Minibinder mutations against a YbjN domain-containing protein

The target is a YbjN domain-containing protein from Alphaproteobacteria.

Target sequence: MTVLNLSSDVSSDLPIDIVEQFVTGQGWHFRRVEDDEMAAEFRGKWCDYSLHFCWSQELSAFHFTCAFDIKIPVHKESEVSALLSLVNDRLWLGHFLIWQDEGIPMYRYSMPLRGSGISYEQIEDLMQTALAECEKYYPTFQYVVWGDKKPKDAVEAAISDPIGEA

Starting binder sequence: MSEKEKKVVEKLEEFAKGKDAEKMKELAEKVVKNVPVDKVMEAIKSVERSDLTDDERFLLMIFRLMKILWDELGEDAEEIIRAFNKAR

The two are predicted to dock like this:
Amino acid sequence: MTVLNLSSDVSSDLPIDIVEQFVTGQGWHFRRVEDDEMAAEFRGKWCDYSLHFCWSQELSAFHFTCAFDIKIPVHKESEVSALLSLVNDRLWLGHFLIWQDEGIPMYRYSMPLRGSGISYEQIEDLMQTALAECEKYYPTFQYVVWGDKKPKDAVEAAISDPIGEA
Amino acid sequence: MSEKEKKVVEKLEEFAKGKDAEKMKELAEKVVKNVPVDKVMEAIKSVERSDLTDDERFLLMIFRLMKILWDELGEDAEEIIRAFNKAR
Repeated sequence: MTVLNLSSDVSSDLPIDIVEQFVTGQGWHFRRVEDDEMAAEFRGKWCDYSLHFCWSQELSAFHFTCAFDIKIPVHKESEVSALLSLVNDRLWLGHFLIWQDEGIPMYRYSMPLRGSGISYEQIEDLMQTALAECEKYYPTFQYVVWGDKKPKDAVEAAISDPIGEA
Repeated sequence: MSEKEKKVVEKLEEFAKGKDAEKMKELAEKVVKNVPVDKVMEAIKSVERSDLTDDERFLLMIFRLMKILWDELGEDAEEIIRAFNKAR
């Protein structure tokens, strides 16, 4: 009879408990709001990203966001929406959106956990992937919002050379 | 242009070399004519980081200056930004 390993790889802890273990190990500044919610800060290449982690017991779903330090002017929202379509087409995990209440671009990832839970390794891989996507595409938002670039040109600049050499 | 403004323009120019430095100087001169120098100095401090490459620092500094122009001038900043984008 084979005994399943139910300990070190997949925890029975609340999902936010596992997130706390991860961010503590990274040395990131964080503040736990509730049993099911945490805010943290990641000092990235372009800005200090605001991270938010939430567990919904009602939906049995984990929710992660990474917000940028860019406030989108109302007259640029249409161009940023076009940019989102182009950028999101390139992503395997999660997506970018405009946080409508604040006018801020953010990355969002949600995952249902019913029947499985979430492991430390899943959090680690999610964070590595999500933050890499944020770092890769942050300049496209700046190009469109402040640099008066069309969305296609912004993406081209970011994927060929993030410094924008012509 | 005041001595403080000249020093800020020189400091911004140091973010780049050659043709990019010329582009930065042109942008910086327009910025210091239109926005408080203290806001520019604050942005410079925020961008001076050892964990960025020179090219990344230059690009981030450009984005910060464009945002400052937008914050201070609103839609009037667009003409300055478009001129910068077309310069070689």

All structures and binding outcomes here come from computer models, and none is measured.

The first candidate is Arg64Leu, in the binder's helix 4. Arg64 forms a salt bridge with target Asp69 and a hydrogen bond to the backbone of target Trp46. The mutation is predicted to diminish binding sharply, and no reliable complex emerges. Leucine can make neither polar contact, which probably explains the loss. The starting binder remains the working design.

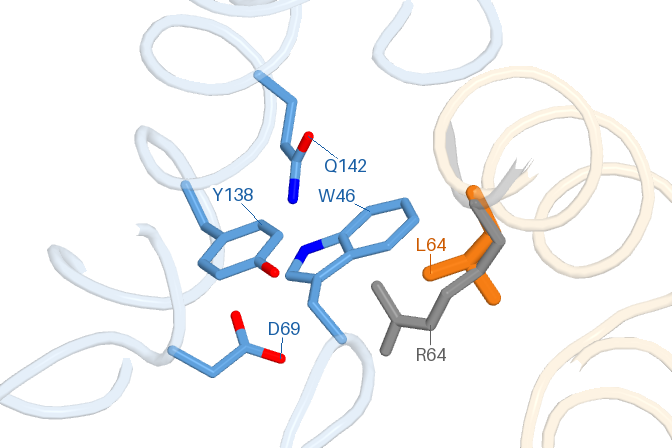
Arg64Leu near target Trp46 and Asp69, with the old side chain gray, the new one orange and target residues blue. Throughout, dashed lines are the polar contacts of just the one model drawn; a bond that most other predictions lack is treated as absent in the text.

The next candidate combines Leu52Lys, Asp55Glu and Leu59Phe. Leu52, in a loop, rests on target Lys45. In helix 4, Asp55 grazes target Ile163, and Leu59 lies against target Trp46, Tyr143 and Ile163. The modelled interaction gets much weaker, with no dependable placement of the binder. Repulsion from target Lys45 or crowding by phenylalanine could be responsible.

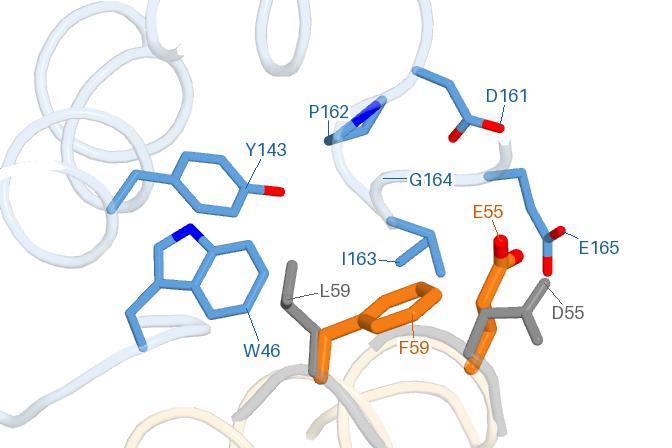
Leu59Phe and Asp55Glu near target Trp46, Tyr143 and Ile163.

Leu59Phe is then paired with Met66Gln and Ile81Val. Met66 in helix 4 touches target Trp146, and Ile81 in helix 5 touches target Gly147. This set is expected to hurt badly, and the binder's position is again uncertain. The shared phenylalanine is a suspect, but the other mutations remove nonpolar surface and may also contribute.

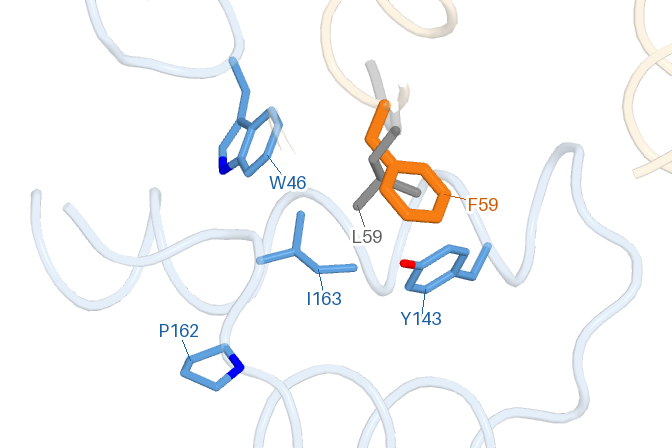
Leu59Phe near target Trp46, Tyr143 and Ile163.

Phe63Leu replaces a helix 4 ring that sits against target Pro139, Gln142 and Tyr143. Predicted binding diminishes. Leucine keeps target Gln142 and reaches Trp46 and Tyr138, but leaves Pro139 and Tyr143. A broad, flat ring seems to cover this largely aromatic patch better.

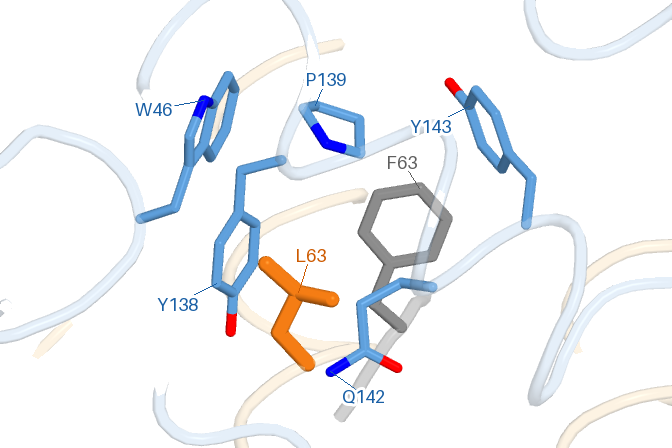
Phe63Leu among target Trp46, Tyr138, Pro139, Gln142 and Tyr143.

Asp55Phe, Phe63Val and Arg64Trp together alter the light touch on target Ile163, the ring on that patch and the salt bridge to target Asp69. The modelled interaction gets far weaker and yields no trustworthy arrangement. This fits the earlier costs of replacing Phe63 and Arg64, though the effects cannot be separated.

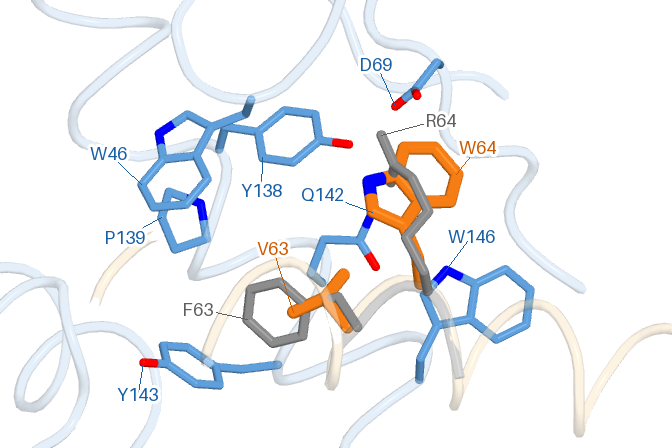
Phe63Val and Arg64Trp near target Trp46, Asp69 and Tyr143.

Another candidate carries Leu60Ala, Ile81Leu and Asn85Gln. Leu60 in helix 4 contacts target Trp46, while in helix 5 Ile81 touches target Gly147 and Asn85 hydrogen-bonds to its backbone. The combination is predicted to boost binding and becomes the working design. The binder shifts: Ala60 still meets target Trp46, Leu81 moves onto target Trp146, and Gln85 rests on target Gly147. Binder Ser46 gains a backbone hydrogen bond with target Arg43, while Arg64 loses its salt bridge and Trp70 leaves target His75. A smaller residue at 60 may let the helices settle differently, but no single mutation can be credited.

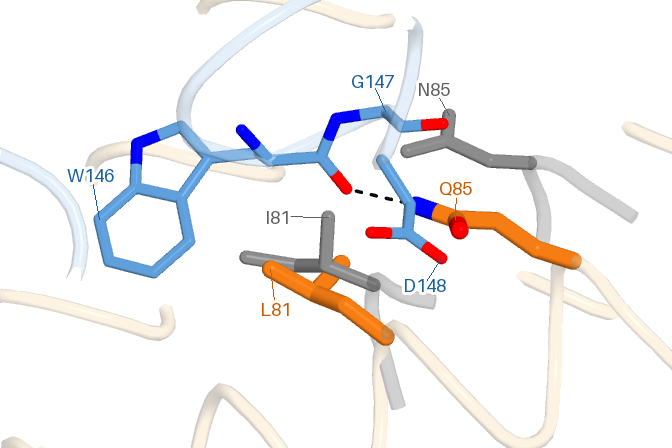
Asn85Gln and Ile81Leu near target Trp146, Gly147 and Asp148.

Leu59Ile reshapes a side chain that now lies on target Trp46. Predicted binding is essentially unchanged, and the working design keeps leucine. Isoleucine holds the same contact, although Asp55 slips off target Ile163. Similar size and hydrophobicity probably make the two interchangeable here.

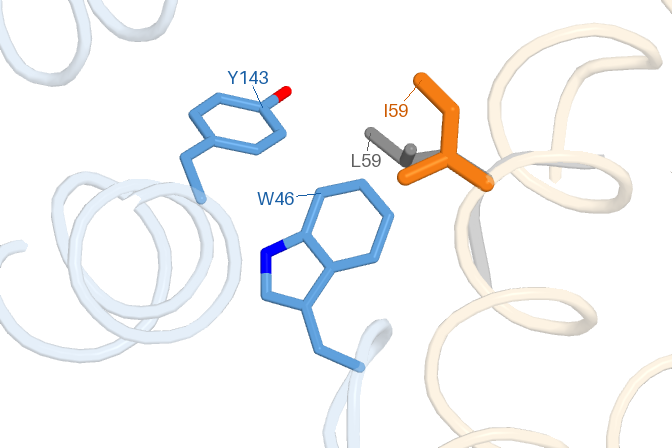
Leu59Ile beside target Trp46 and Tyr143.

Asp55Glu, Leu59Arg and Glu78Phe come next. Asp55 contacts target Ile163, Leu59 contacts target Trp46, and Glu78 in helix 5 just brushes target Pro73 and His75. The set is expected to hurt binding. Glu55 has no lasting contact, Arg59 lies along target Trp46 and Ile163, and Phe78 meets target Asp148. Placing a charge against nonpolar groups and a ring against a carboxylate may be a poor trade.

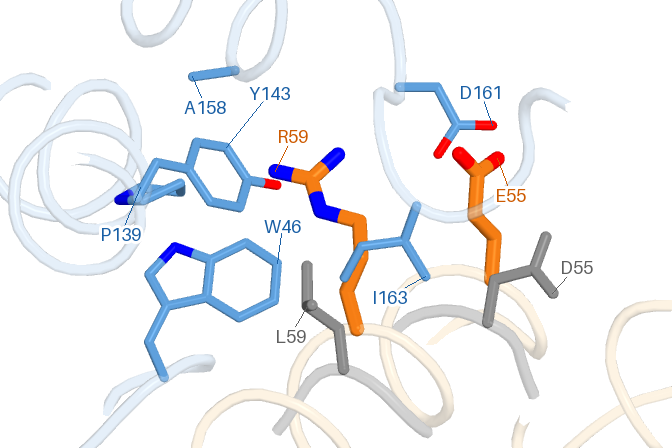
Leu59Arg and Asp55Glu near target Trp46, Asp161 and Ile163.

The following candidate has Arg49Tyr, Phe63Tyr and Gln85Asp. From its loop, Arg49 hydrogen-bonds to the backbone of target Gly44 and lies against target Arg43 despite their like charges. Phe63 spans target Trp46, Tyr138, Pro139, Gln142 and Tyr143, and Gln85 touches target Gly147. The modelled interaction gets much weaker. Asp85 keeps its contact, but Tyr49 disengages and Tyr63 loses target Pro139 and Tyr143. The Ser46 hydrogen bond and Ala60 contact of the binder also go. Losing the loop's anchor and adding a hydroxyl at the aromatic patch could both matter.

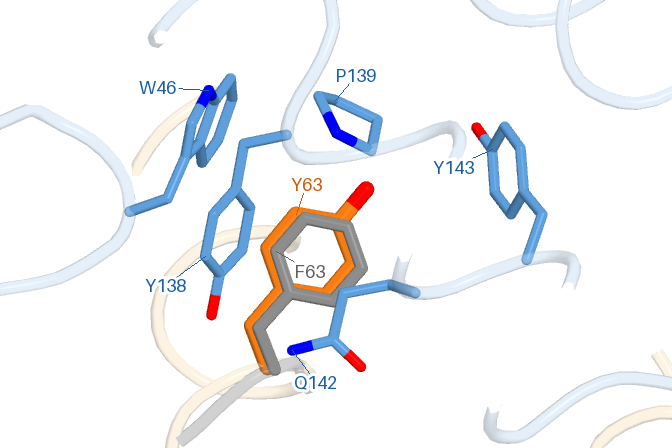
Phe63Tyr among target Trp46, Tyr138, Pro139, Gln142 and Tyr143.

Glu56Leu changes a helix 4 residue that forms a salt bridge with target Lys45, touches target Ile163 and sits near the like-charged target Glu165. It is predicted to diminish binding greatly, leaving no credible complex. The salt bridge apparently outweighs any repulsion.

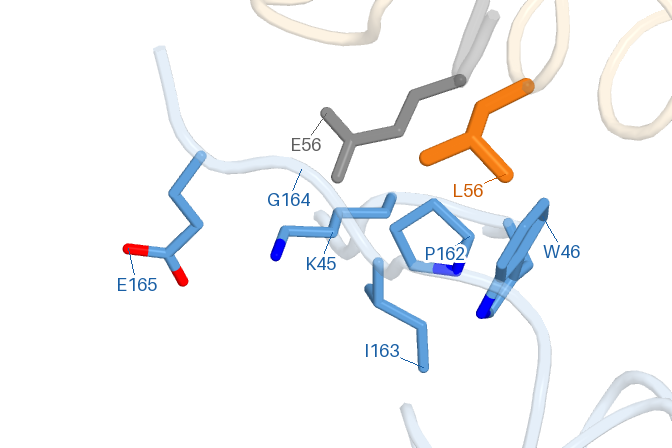
Glu56Leu near target Lys45, Ile163 and Glu165.

Glu56Met replaces the same partner of target Lys45 with a longer, flexible, uncharged chain. This too is expected to hurt severely, and the binder cannot be placed with confidence. Reach and flexibility seem not to substitute for negative charge.

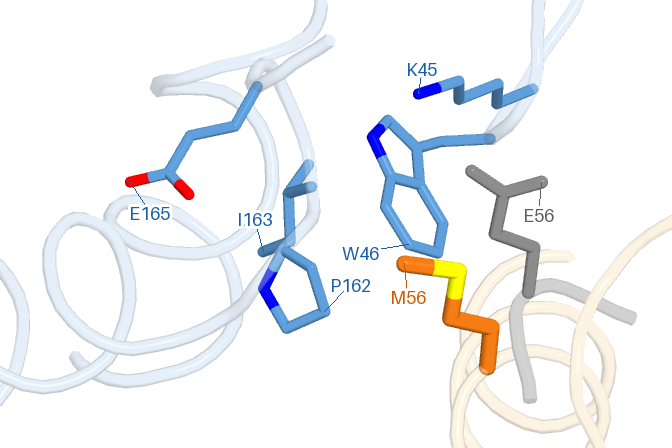
Glu56Met near target Lys45, Ile163 and Glu165.

Glu56Lys reverses the charge facing target Lys45. The modelled interaction gets far weaker. Lys56 finds a salt bridge with target Asp161 and still touches Ile163, but the binder loses its Ser46 and Arg49 hydrogen bonds and its Asp55 contact. All three substitutions point to the pairing with target Lys45, for which a salt bridge elsewhere does not compensate.

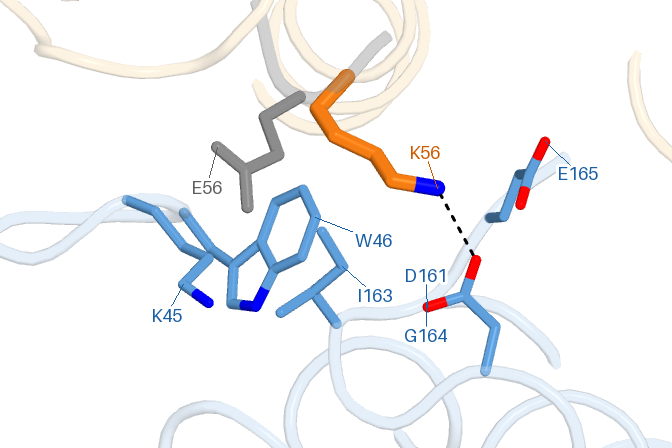
Glu56Lys near target Lys45, Asp161 and Ile163.

Ala77Met lengthens a helix 5 residue with no lasting target contact. It is predicted to boost binding and joins the working design. Met77 reaches target Trp146, and Glu56 gains contact with target Trp46, while Gln85 no longer rests against target Gly147. The flexible, nonpolar chain likely covers tryptophan surface that alanine cannot reach.

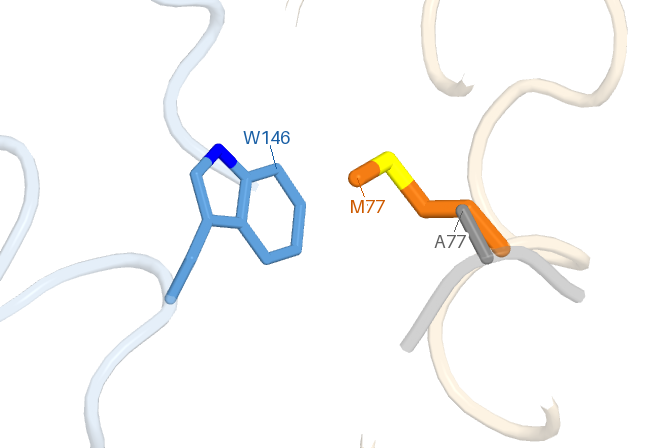
Ala77Met beside target Trp146.

Ala43Val changes a residue in the binder's helix 3 that makes no sustained target contact. It is expected to hurt binding. Valine also stays clear of the target, but Arg64 trades its hydrogen bond to the target Trp46 backbone for contacts with target Gly44, Cys47 and Asp48, and Glu78 leaves target Trp146. The effect seems indirect, perhaps through the binder's internal packing.

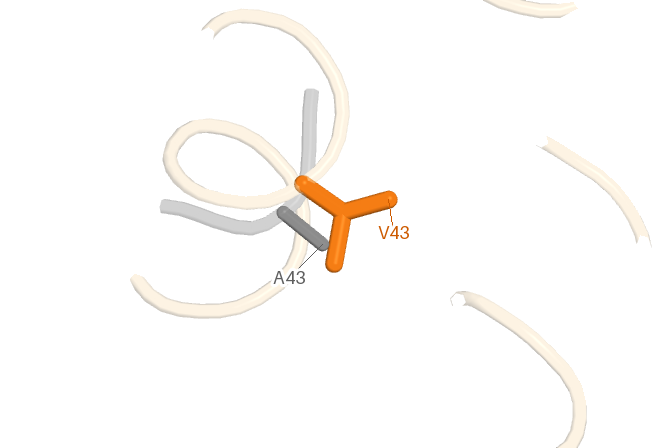
Ala43Val, with no target residue close enough to draw.

Ala43Val is then combined with Val35Ile in a loop and Glu79Asp in helix 5, all at positions without steady target contacts. Predicted binding diminishes sharply. None of the new residues engages the target, Arg64 again switches from target Trp46 to Gly44, and Glu78 again leaves target Trp146. The contacts do not explain the larger loss.

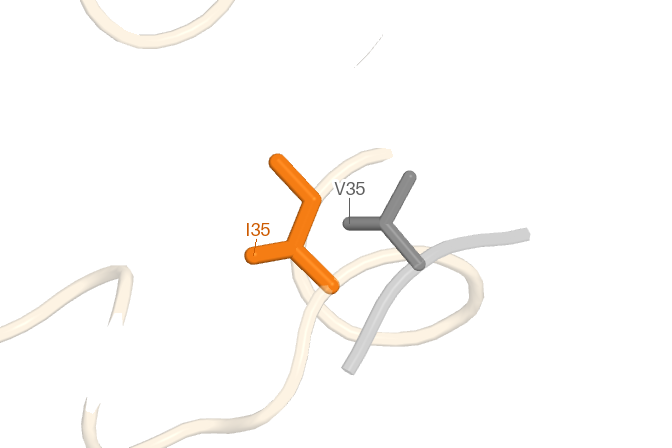
Val35Ile, with no target residue close enough to draw.

Arg49Ile, Glu56Asp and Phe63Tyr alter the hydrogen bond to target Gly44, the salt bridge to target Lys45 and the ring on the aromatic patch. The modelled interaction gets much weaker, without a reliable binding geometry. Isoleucine cannot make arginine's hydrogen bond and aspartate may fall short of the lysine, but neither is tested alone.

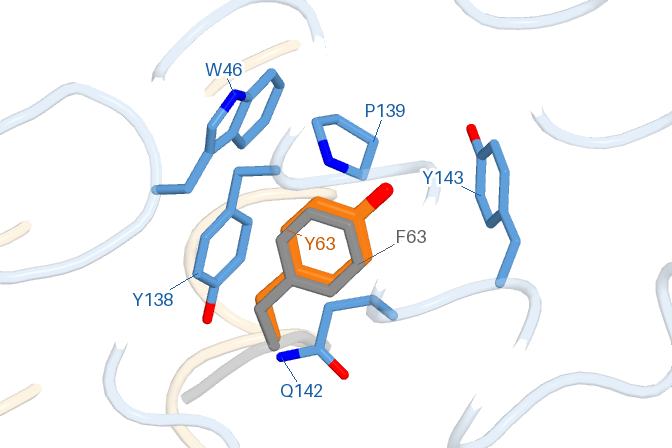
Phe63Tyr near target Trp46, Tyr138, Pro139, Gln142 and Tyr143.

Leu59Met, Phe63Arg and Glu78Leu form the next candidate. Leu59 touches target Trp46 and Ile163, Phe63 covers the aromatic patch, and Glu78 now hydrogen-bonds to target His75 and lies against Trp146. The set is expected to hurt greatly, and no convincing complex results. A charge in place of the ring is a plausible cause, as is the lost hydrogen bond.

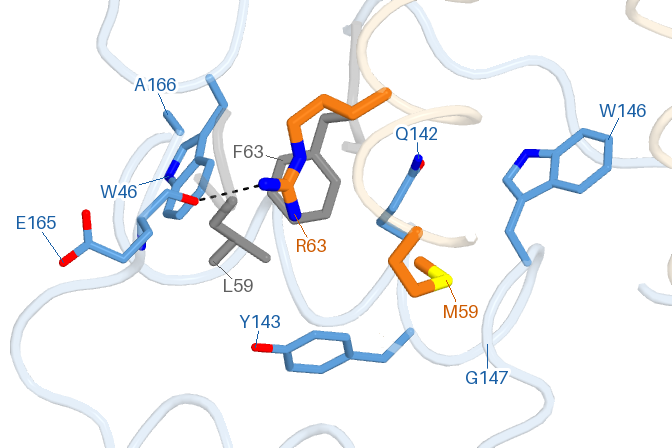
Phe63Arg and Leu59Met near target Trp46, Gln142 and Tyr143.

Trp70Glu replaces a helix 4 ring lying against target Lys71 and Trp146. It is predicted to diminish binding steeply. Glu70 touches the same residues, while Arg64 gains target Cys47 and Gln85 regains target Gly147. The contacts alone do not explain the drop, but a small, charged side chain probably covers Trp146 poorly.

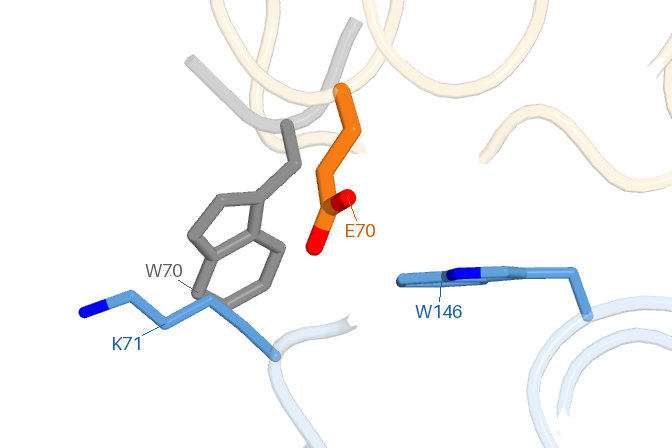
Trp70Glu beside target Lys71 and Trp146.

The best design overall carries Leu60Ala, Ala77Met, Ile81Leu and Asn85Gln. It is predicted to bind far better than the starting binder, with a confidently modelled interface.

Final binder sequence: MSEKEKKVVEKLEEFAKGKDAEKMKELAEKVVKNVPVDKVMEAIKSVERSDLTDDERFLAMIFRLMKILWDELGEDMEEILRAFQKAR

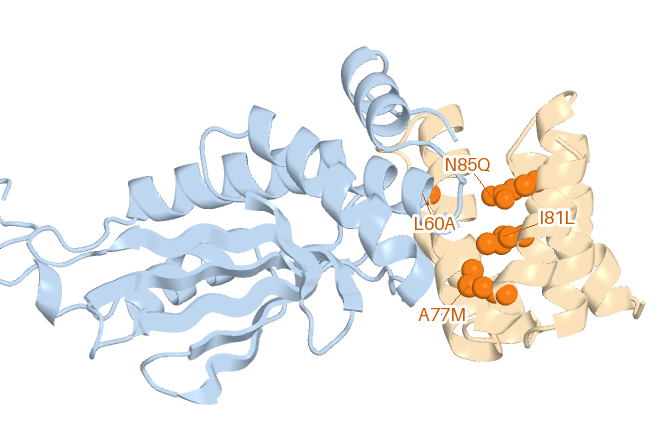
The final complex, with the target pale blue, the binder pale orange and the mutated side chains as orange spheres.

The predictions favor a binder that covers the target's Trp46 and Trp146 with mostly nonpolar side chains. Around target Trp46, that means leucine or isoleucine at binder position 59 and phenylalanine at 63, reaching across target Tyr138, Pro139, Gln142 and Tyr143. Alanine fits at 60, though it is tested only in combination. Around target Trp146, tryptophan at 70 and methionine at 77 are favored, accompanied by Met66 and Leu81.

The predictions also favor glutamate at 56 for target Lys45 and arginine at 64 for the target Trp46 backbone. Less directly supported are the binder's hydrogen bonds from Arg49, Glu78 and Gln85 to target Gly44, His75 and Trp146, respectively. The models argue against removing or reversing the charge at 56, replacing the rings at 63 and 70, putting leucine at 64, and enlarging binder Ala43 to valine, even though it lies away from the target.